Fitting an antibody Fv to the basic face of Rv2175c

The chemical problem at this site was positive charge. The target, a winged helix-turn-helix DNA-binding protein from Actinomycetes, presented a face crowded with arginine and lysine, with only a little exposed hydrophobic surface between them. Such long, flexible side chains offer both charged tips for pairing and aliphatic stems for packing.

Target sequence: MSETTGQVRFLRVAAVATRIGASESKVRIMIRKKLIAAERDGERGMYLVPETECDRYLADRRARSAA

Starting Fv: VH: QVQLPESGPRLVKPSETLSLTCSVSGESINSDDFLWTWIRQHPGKGLEWIGNIDYDGNTQYSPSLKTRLTISIDTSKNQFYLRLNSATAADTAVYYCARFRYDERGNRGSPTRLDVWGQGTTVTVSS VL: DIVMTQSPLSLPVTPGEPASISCRSSQSYLGSNGKSALDWYLQKPGQSPQLLIYLLSNRFSGVPDRFSGSGSGTYFTLKISRVEAEDVGVYYCMQISPDTDTFGQGTKVEIK

Folding the sequences together gives this model.
Amino acid sequence: MSETTGQVRFLRVAAVATRIGASESKVRIMIRKKLIAAERDGERGMYLVPETECDRYLADRRARSAA
Amino acid sequence: QVQLPESGPRLVKPSETLSLTCSVSGESINSDDFLWTWIRQHPGKGLEWIGNIDYDGNTQYSPSLKTRLTISIDTSKNQFYLRLNSATAADTAVYYCARFRYDERGNRGSPTRLDVWGQGTTVTVSS
Amino acid sequence: DIVMTQSPLSLPVTPGEPASISCRSSQSYLGSNGKSALDWYLQKPGQSPQLLIYLLSNRFSGVPDRFSGSGSGTYFTLKISRVEAEDVGVYYCMQISPDTDTFGQGTKVEIK
């Protein structure tokens, strides 16, 4: 059974930080370095990170650890 | 045009603190579009990244320098600073400040790396 | 700590010939575009460094198309299809990570 119609959930920096095990300041710097994709909620708004982007980052990190 | 002149003493005695200022002109340092970066280059050697700071004061430091290193920012003066405690001859280098750009205002394809560099300032650590 | 190793360290060239510089990292990170978070910089004689290539293969504004970057995993290559006299200087790769930005030791390109 499909849980959604393909909508992507977005996470704020605090939730990203918890999910990937990093500080909020490190998450912001990673977004700024383009290591994690993010959108902004309006002009000068908060970063919004697709949940699938967190999954991609974590998969890439696991691949580095296995090498 | 954005310019990043570095300034500070050119001669530092061993065990003293190496202190440099980067004065940003042509652009506000109080912007969430940039990281502000220190890099050095030892005589006849390559580039060594020192650290980054954002407008909020969040820092990243090179692990080899972290215990002696402080980077700070003063947005009201449009400046950011390097302080390296307990200087030794191994700290003799040309020091650069640079801008790490990450454009958030819908500028797809904008540069996202060290796109603007200062001209560099030589610091000698010697008795 | 990330270690970046460039090869060769010195590369004498004849104008009009191709040149290739490699860079190997002890760890590699992907950018959000799915390409390695690896940049290339050039320091021409007597000048500050300048950006050439970012996020593996993107040419910075004003960089001629004779420069191209490629690679995957921990091994990366900068190619110059036909070297010109203005291309002399020291080339650096830089690996971007969540905690650090690490330069290679440099490759000096000079006219023979």

Nothing was measured: every structure and outcome here was computed. Binder residues are marked HC or LC for heavy or light chain, unmarked residues belong to the target, and numbering runs sequentially along each chain.

In the starting model, HC Asp32 paired with Arg40, HC Asp54 with Arg32, LC Asp99 with Lys26 and LC Asp101 with Lys33. HC Leu35 and LC Pro98 supplied nonpolar contact along the helix carrying Ile29 and Met30. Each mutant was built on the running best and compared with it.

1. HC Asp103Tyr with LC Leu30Glu/Gly31Gln greatly improved predicted binding. In CDR-H3, the aspartate had made no steady contact, whereas the tyrosine lay against Arg40, plausibly because an aromatic ring suits a flat guanidinium group. The CDR-L1 contacts stayed marginal, with LC Glu30 near Arg64 and LC Gln31 near Leu35, Arg56 and Asp60. HC Asp32 gained contacts with Arg40, Arg44 and Gly45, while LC Ser32 lost its hydrogen bonds to Lys34. Credit could not be divided among the mutations, and all were carried forward.

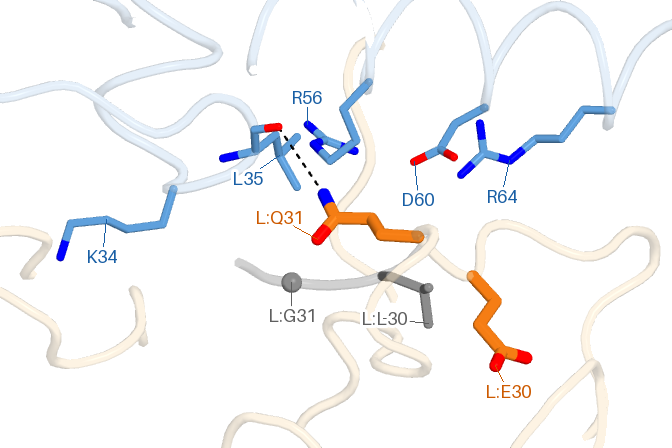
LC Leu30Glu/Gly31Gln near Leu35, Arg56, Asp60 and Arg64, with the old binder laid onto the new pose (old side chains gray, new orange, target residues blue). Here and below, any dashes link polar atoms that lie close in one sampled model; the text counts only contacts that most of the models share.

2. The model said HC Ser110Phe with LC Ser32Thr severely weakened the interface. The serines had made backbone hydrogen bonds, HC Ser110 to Lys34 and LC Ser32 to Asp60. The mutant could not be placed reliably on the target. Added bulk or branching may have disturbed loops that approached through their main chain.

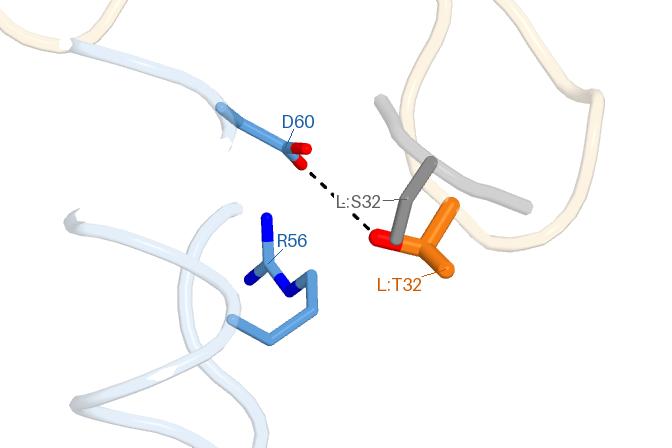
LC Ser32Thr with Arg56 and Asp60.

3. HC Leu35Ile/Gly109Ser with LC Asp99Ala was predicted to be strongly unfavorable. HC Leu35 had rested against Arg32 and Lys33, HC Gly109 had grazed Lys34, and LC Asp99 had paired with Lys26. No dependable pose emerged. Alanine could not replace that salt bridge, although the reshaped leucine site or the lost glycine flexibility might also have mattered.

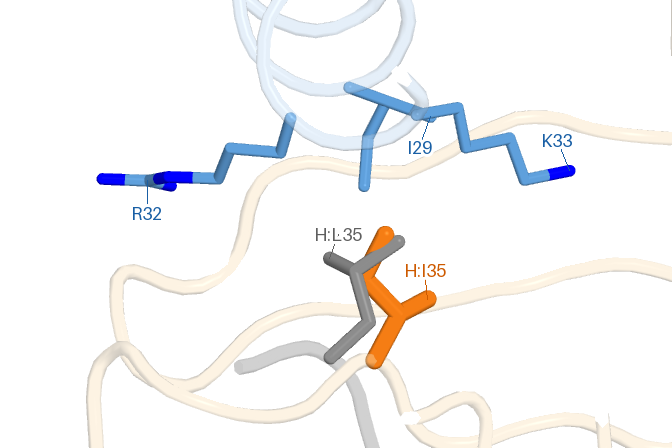
HC Leu35Ile with Ile29, Arg32 and Lys33.

4. With HC Asp54Glu/Arg105Ser and LC Gln31Tyr, predicted binding went down sharply. HC Glu54 in CDR-H2 kept the salt bridge to Arg32, HC position 105 made no steady contact either way, and LC Tyr31 traded its predecessor's glancing contacts for packing against Lys33 and Lys34. However, HC Asp32 lost hydrogen bonds to Arg40, Gly45 and Tyr47 and, despite picking up others, sat near the like-charged Glu43. The longer acid or the new ring may have shifted the binder.

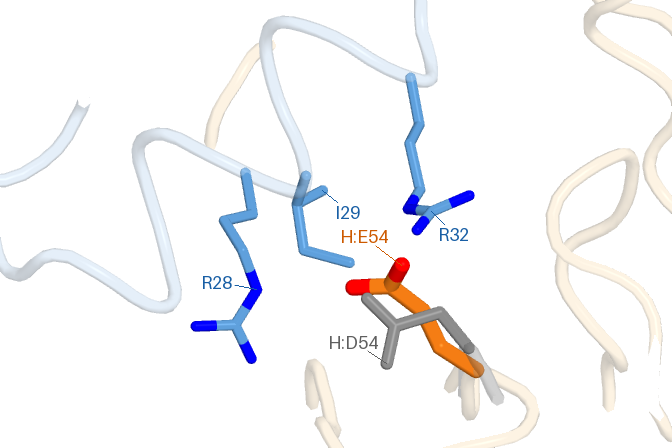
HC Asp54Glu with Arg28, Ile29 and Arg32.

5. In the model, HC Tyr102Ile with LC Ala37Ile appeared to leave the Fv worse at binding. HC Ile102 preserved the packing against Arg32 and the backbone bond to Lys34, but lacked tyrosine's hydrogen bond to Arg32. LC Ile37, like the alanine, only brushed the target. New packing around Arg28 and Ile29 apparently did not offset this loss and that of HC Asp32's bonds to Arg40, Gly45 and Tyr47.

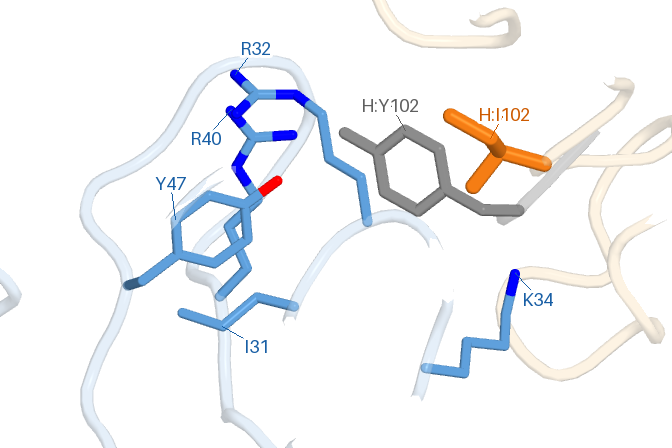
HC Tyr102Ile with Arg32, Lys34, Arg40 and Tyr47.

6. HC Asn30Asp/Asp54Tyr greatly reduced predicted binding. HC Asn30 had hydrogen-bonded to Arg44, and HC Asp54 had paired with Arg32; the mutant found no convincing orientation. An acid beside Arg44 was chemically reasonable, so exchanging a salt bridge for a bulky neutral ring was the likelier problem, though neither mutation was tested alone.

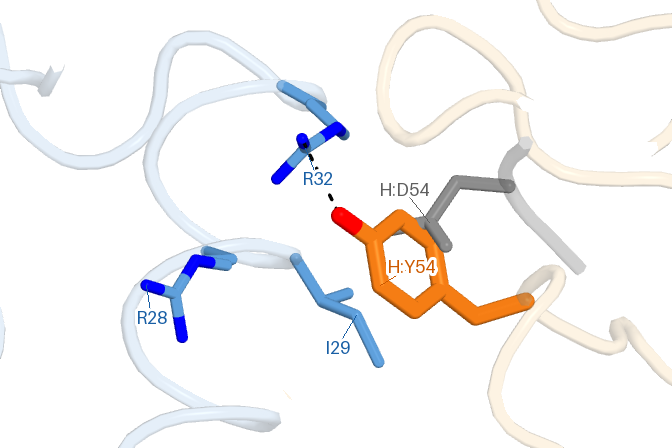
HC Asp54Tyr with Arg28, Ile29 and Arg32.

7. According to the model, HC Leu35Ser with LC Ile96Val/Asp99Thr weakened the interface drastically, and the pose became uncertain. HC Leu35 and LC Ile96 had both lain against Lys33, and each was shortened, while threonine removed the charge facing Lys26. The mutant probably lost nonpolar cover and charge pairing together.

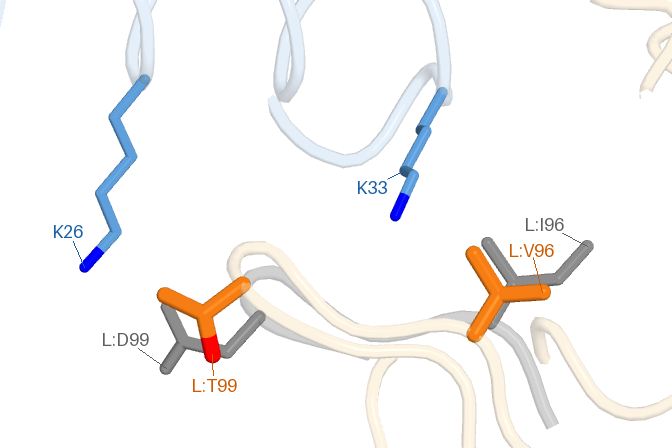
LC Ile96Val/Asp99Thr with Lys26 and Lys33.

8. LC Ser28Tyr/Ser32Arg was unfavorable in the prediction. LC Tyr28 turned a marginal approach to Arg64 into a backbone hydrogen bond. LC Arg32 gave up the serine's bond to Asp60, instead bonding main chain to main chain with Lys34 and touching Ala37. Neighboring CDR-L1 residues also gained packing, but HC Asp32 lost contacts with Arg40, Arg44 and Gly45, suggesting that the light chain had gained at the heavy chain's expense.

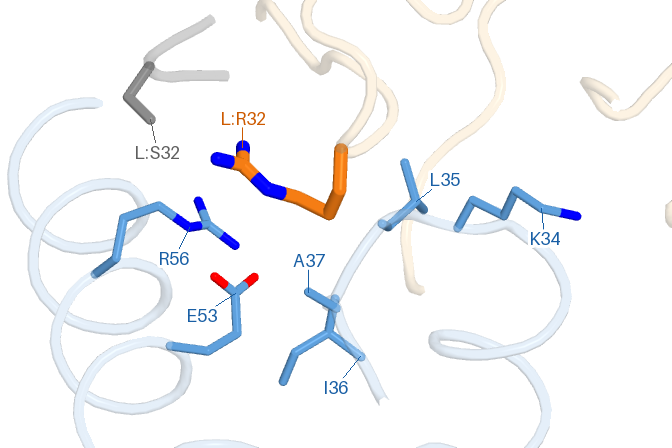
LC Ser32Arg near Lys34, Ala37 and Arg56, with the old binder laid onto the new pose.

9. Predicted binding fell steeply with HC Gly109Lys and LC Ser97Ile. The glycine had been just within reach of Lys34, whereas the lysine found no steady partner and added positive charge near a basic surface. LC Ile97 kept the backbone bond to Lys33. Packing was gained at Ile29 and Arg64, but HC Asp32 again lost contacts with Arg40, Arg44 and Gly45.

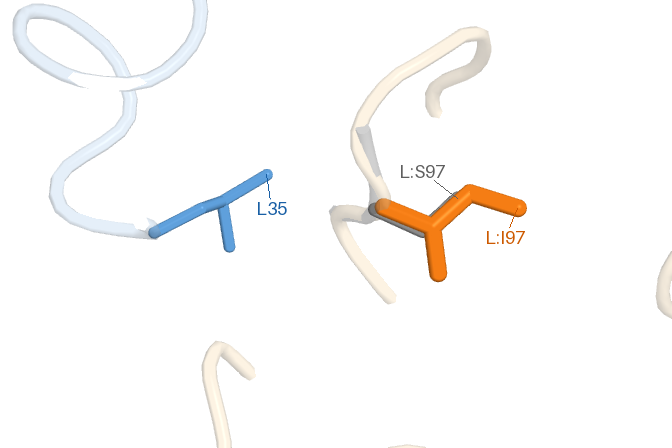
LC Ser97Ile with the target's Leu35.

10. HC Tyr55Phe/Asn107Gly appeared to leave the modelled Fv better at binding. HC Phe55 lay against Arg44 as the tyrosine had, so that contact needed no hydroxyl. HC Gly107 just reached Arg40, where the asparagine had made no steady contact. HC Leu35 lost its packing with Arg32, and HC Arg108 its backbone bond to Lys34. The contacts did not explain the gain, though glycine may have eased the CDR-H3 conformation. Both mutations entered the running best.

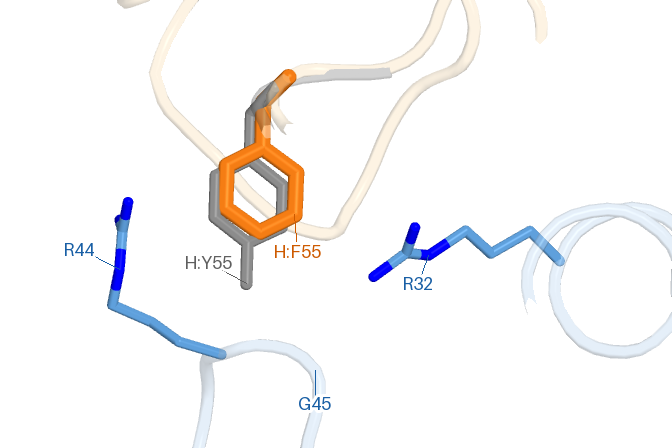
HC Tyr55Phe with Arg32, Arg44 and Gly45.

11. HC Asp54Val/Phe55Gln with LC Ser97Ile cut predicted binding heavily. HC Val54 touched Ile29 and Arg32 but could form no salt bridge. HC Gln55 hydrogen-bonded to Arg32, abandoning the ring's contact with Arg44, and LC Ile97 retained the backbone bond to Lys33. HC Asn30 and HC Asp32 also lost contacts with Arg44. A neutral hydrogen bond seemed a poor exchange for a charge pair and aromatic packing.

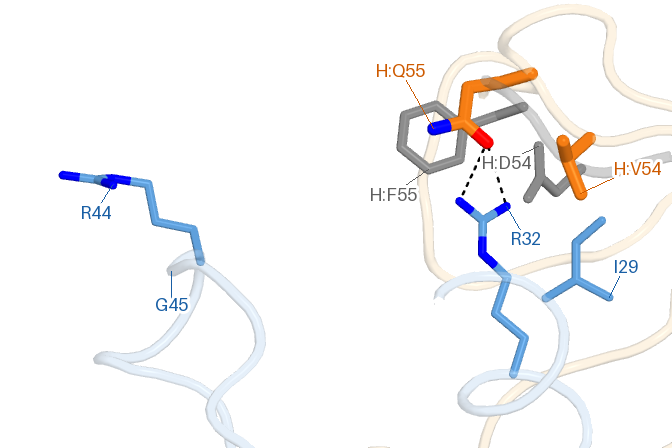
HC Asp54Val/Phe55Gln with Ile29, Arg32 and Arg44.

12. The model said HC Phe55Tyr/Ser110Arg left a much weaker interface, with no trustworthy pose. Tyrosine at HC position 55 had already been accommodated against Arg44, so suspicion fell mainly on the arginine. It put a large cation where a small serine had bonded through its backbone to Lys34.

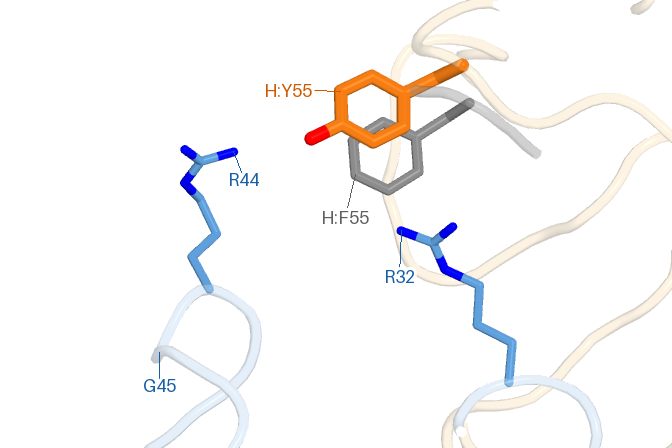
HC Phe55Tyr with Arg32, Arg44 and Gly45.

13. HC Phe55Tyr/Thr112Ile with LC Ser28Asn was computed to be highly unfavorable, and its placement was unresolved. HC Thr112 had hydrogen-bonded to the backbone of Arg32 while resting against Lys33, and isoleucine lacked the hydroxyl for that bond. This was a plausible cause, since LC Ser28 had only skimmed Arg64 and the tyrosine had been tolerated earlier, but it was not isolated.

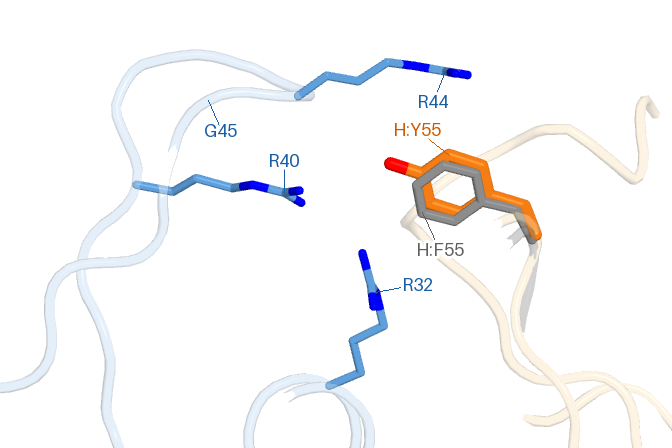
HC Phe55Tyr with Arg32, Arg40 and Arg44.

14. With HC Arg101Leu/Ser110Pro/Thr112Val, predicted binding dropped a long way, and no pose was credible. HC Arg101 had had no steady target contact, though it might have supported CDR-H3. Proline constrained the backbone that had bonded to Lys34, and valine kept threonine's shape without the hydroxyl directed at the Arg32 backbone. Any of these could have contributed.

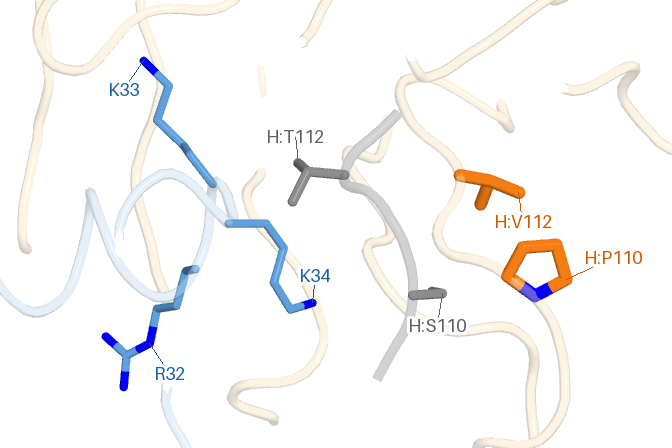
HC Ser110Pro/Thr112Val near Arg32, Lys33 and Lys34, with the mutant laid onto the earlier design's pose.

15. HC Asp54Ile/Tyr102Asn with LC Tyr29Trp appeared, in the model, to make a far poorer binder, which could not be positioned with confidence. HC Asp54 and HC Tyr102 had both held Arg32, so that arginine was deprived of a countercharge and an aromatic neighbor at once. LC Tyr29 had hardly reached Arg64, making the tryptophan a less obvious cause.

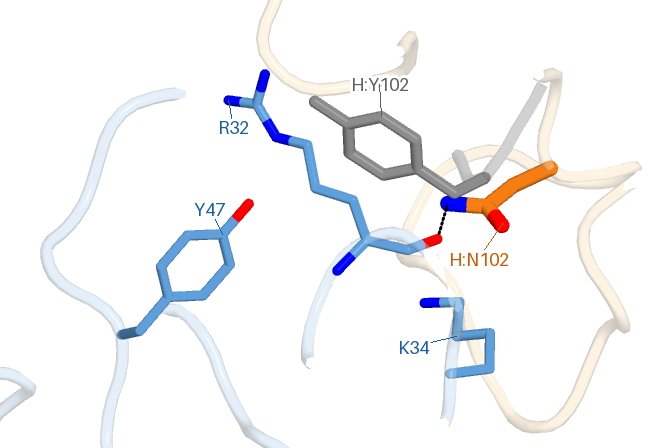
HC Tyr102Asn with Arg32, Lys34 and Tyr47.

16. HC Asp32Ile/Asp54Ala/Asn58Val greatly reduced predicted binding and left the pose undefined. HC Asp32 had bridged Arg32 and Arg40 and hydrogen-bonded to Gly45 and Tyr47. HC Asp54 had also paired with Arg32, and HC Asn58 had bonded to Ser25 beside Ile29. Nonpolar side chains could reproduce none of that polar chemistry.

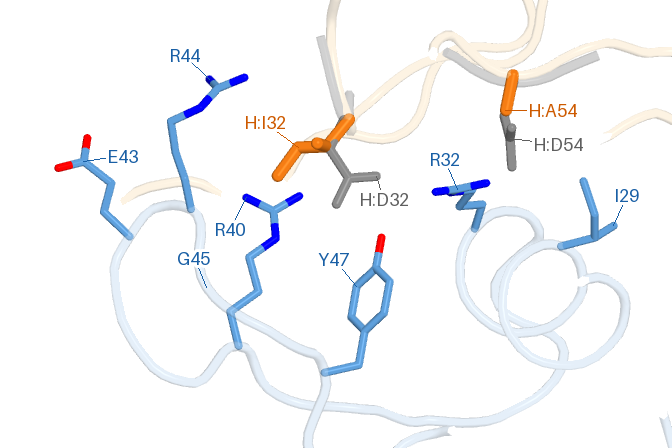
HC Asp32Ile/Asp54Ala with Arg32, Arg40, Gly45 and Tyr47.

17. The model said HC Asp32Ser/Asp54Gly/Tyr103Asp weakened the interface severely, again without a reliable pose. Small neutral residues replaced the acids that had held Arg32 and Arg40, and the ring against Arg40 was removed. The aspartate restored at HC position 103 did not compensate, suggesting that the placement of negative charge mattered.

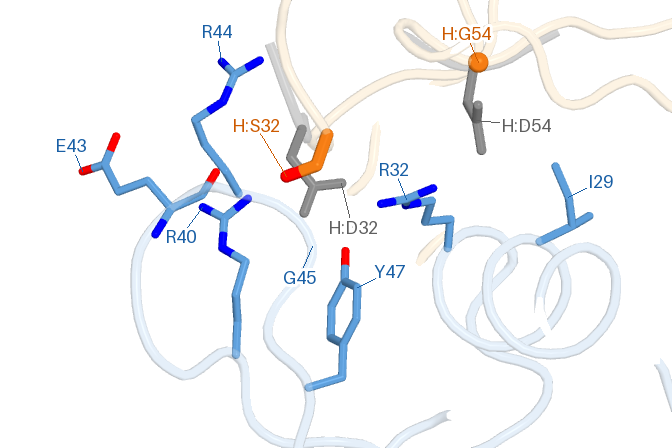
HC Asp32Ser/Asp54Gly near Arg32, Arg40 and Tyr47, with the mutant laid onto the earlier design's pose.

The best design overall was mutant 10, carrying HC Tyr55Phe/Asp103Tyr/Asn107Gly and LC Leu30Glu/Gly31Gln. It was predicted to bind far better than the starting Fv, with a confidently modelled interface.

Final Fv: VH: QVQLPESGPRLVKPSETLSLTCSVSGESINSDDFLWTWIRQHPGKGLEWIGNIDFDGNTQYSPSLKTRLTISIDTSKNQFYLRLNSATAADTAVYYCARFRYYERGGRGSPTRLDVWGQGTTVTVSS VL: DIVMTQSPLSLPVTPGEPASISCRSSQSYEQSNGKSALDWYLQKPGQSPQLLIYLLSNRFSGVPDRFSGSGSGTYFTLKISRVEAEDVGVYYCMQISPDTDTFGQGTKVEIK

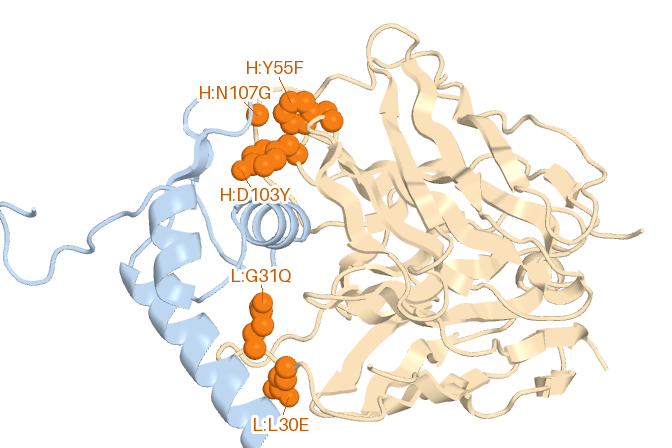
The whole final complex, with the target pale blue, the binder pale orange and side chains that differ from the start as orange spheres.

The predictions favored well-placed acids flanked by rings, although mutations always came in groups and individual preferences remained inferences. HC Asp32, Asp33, Asp54 and Asp56 met the target's Arg32 and Arg40, while LC Asp99 and Asp101 met Lys26 and Lys33. Aromatics at HC positions 55, 102 and 103 lay against Arg44, Arg32 and Arg40, respectively. HC Leu35 and LC Ile96 covered Lys33, and LC Pro98 covered Met30 and Leu35. Small hydroxyl-bearing residues suited HC positions 110 and 112 and LC positions 32 and 97.

The predictions disfavored mutants that replaced HC Asp54, even with glutamate, neutralized HC Asp32 or LC Asp99, or put bulk or positive charge at HC positions 109 and 110. Extra contacts elsewhere never made up for loosening the network around HC Asp32.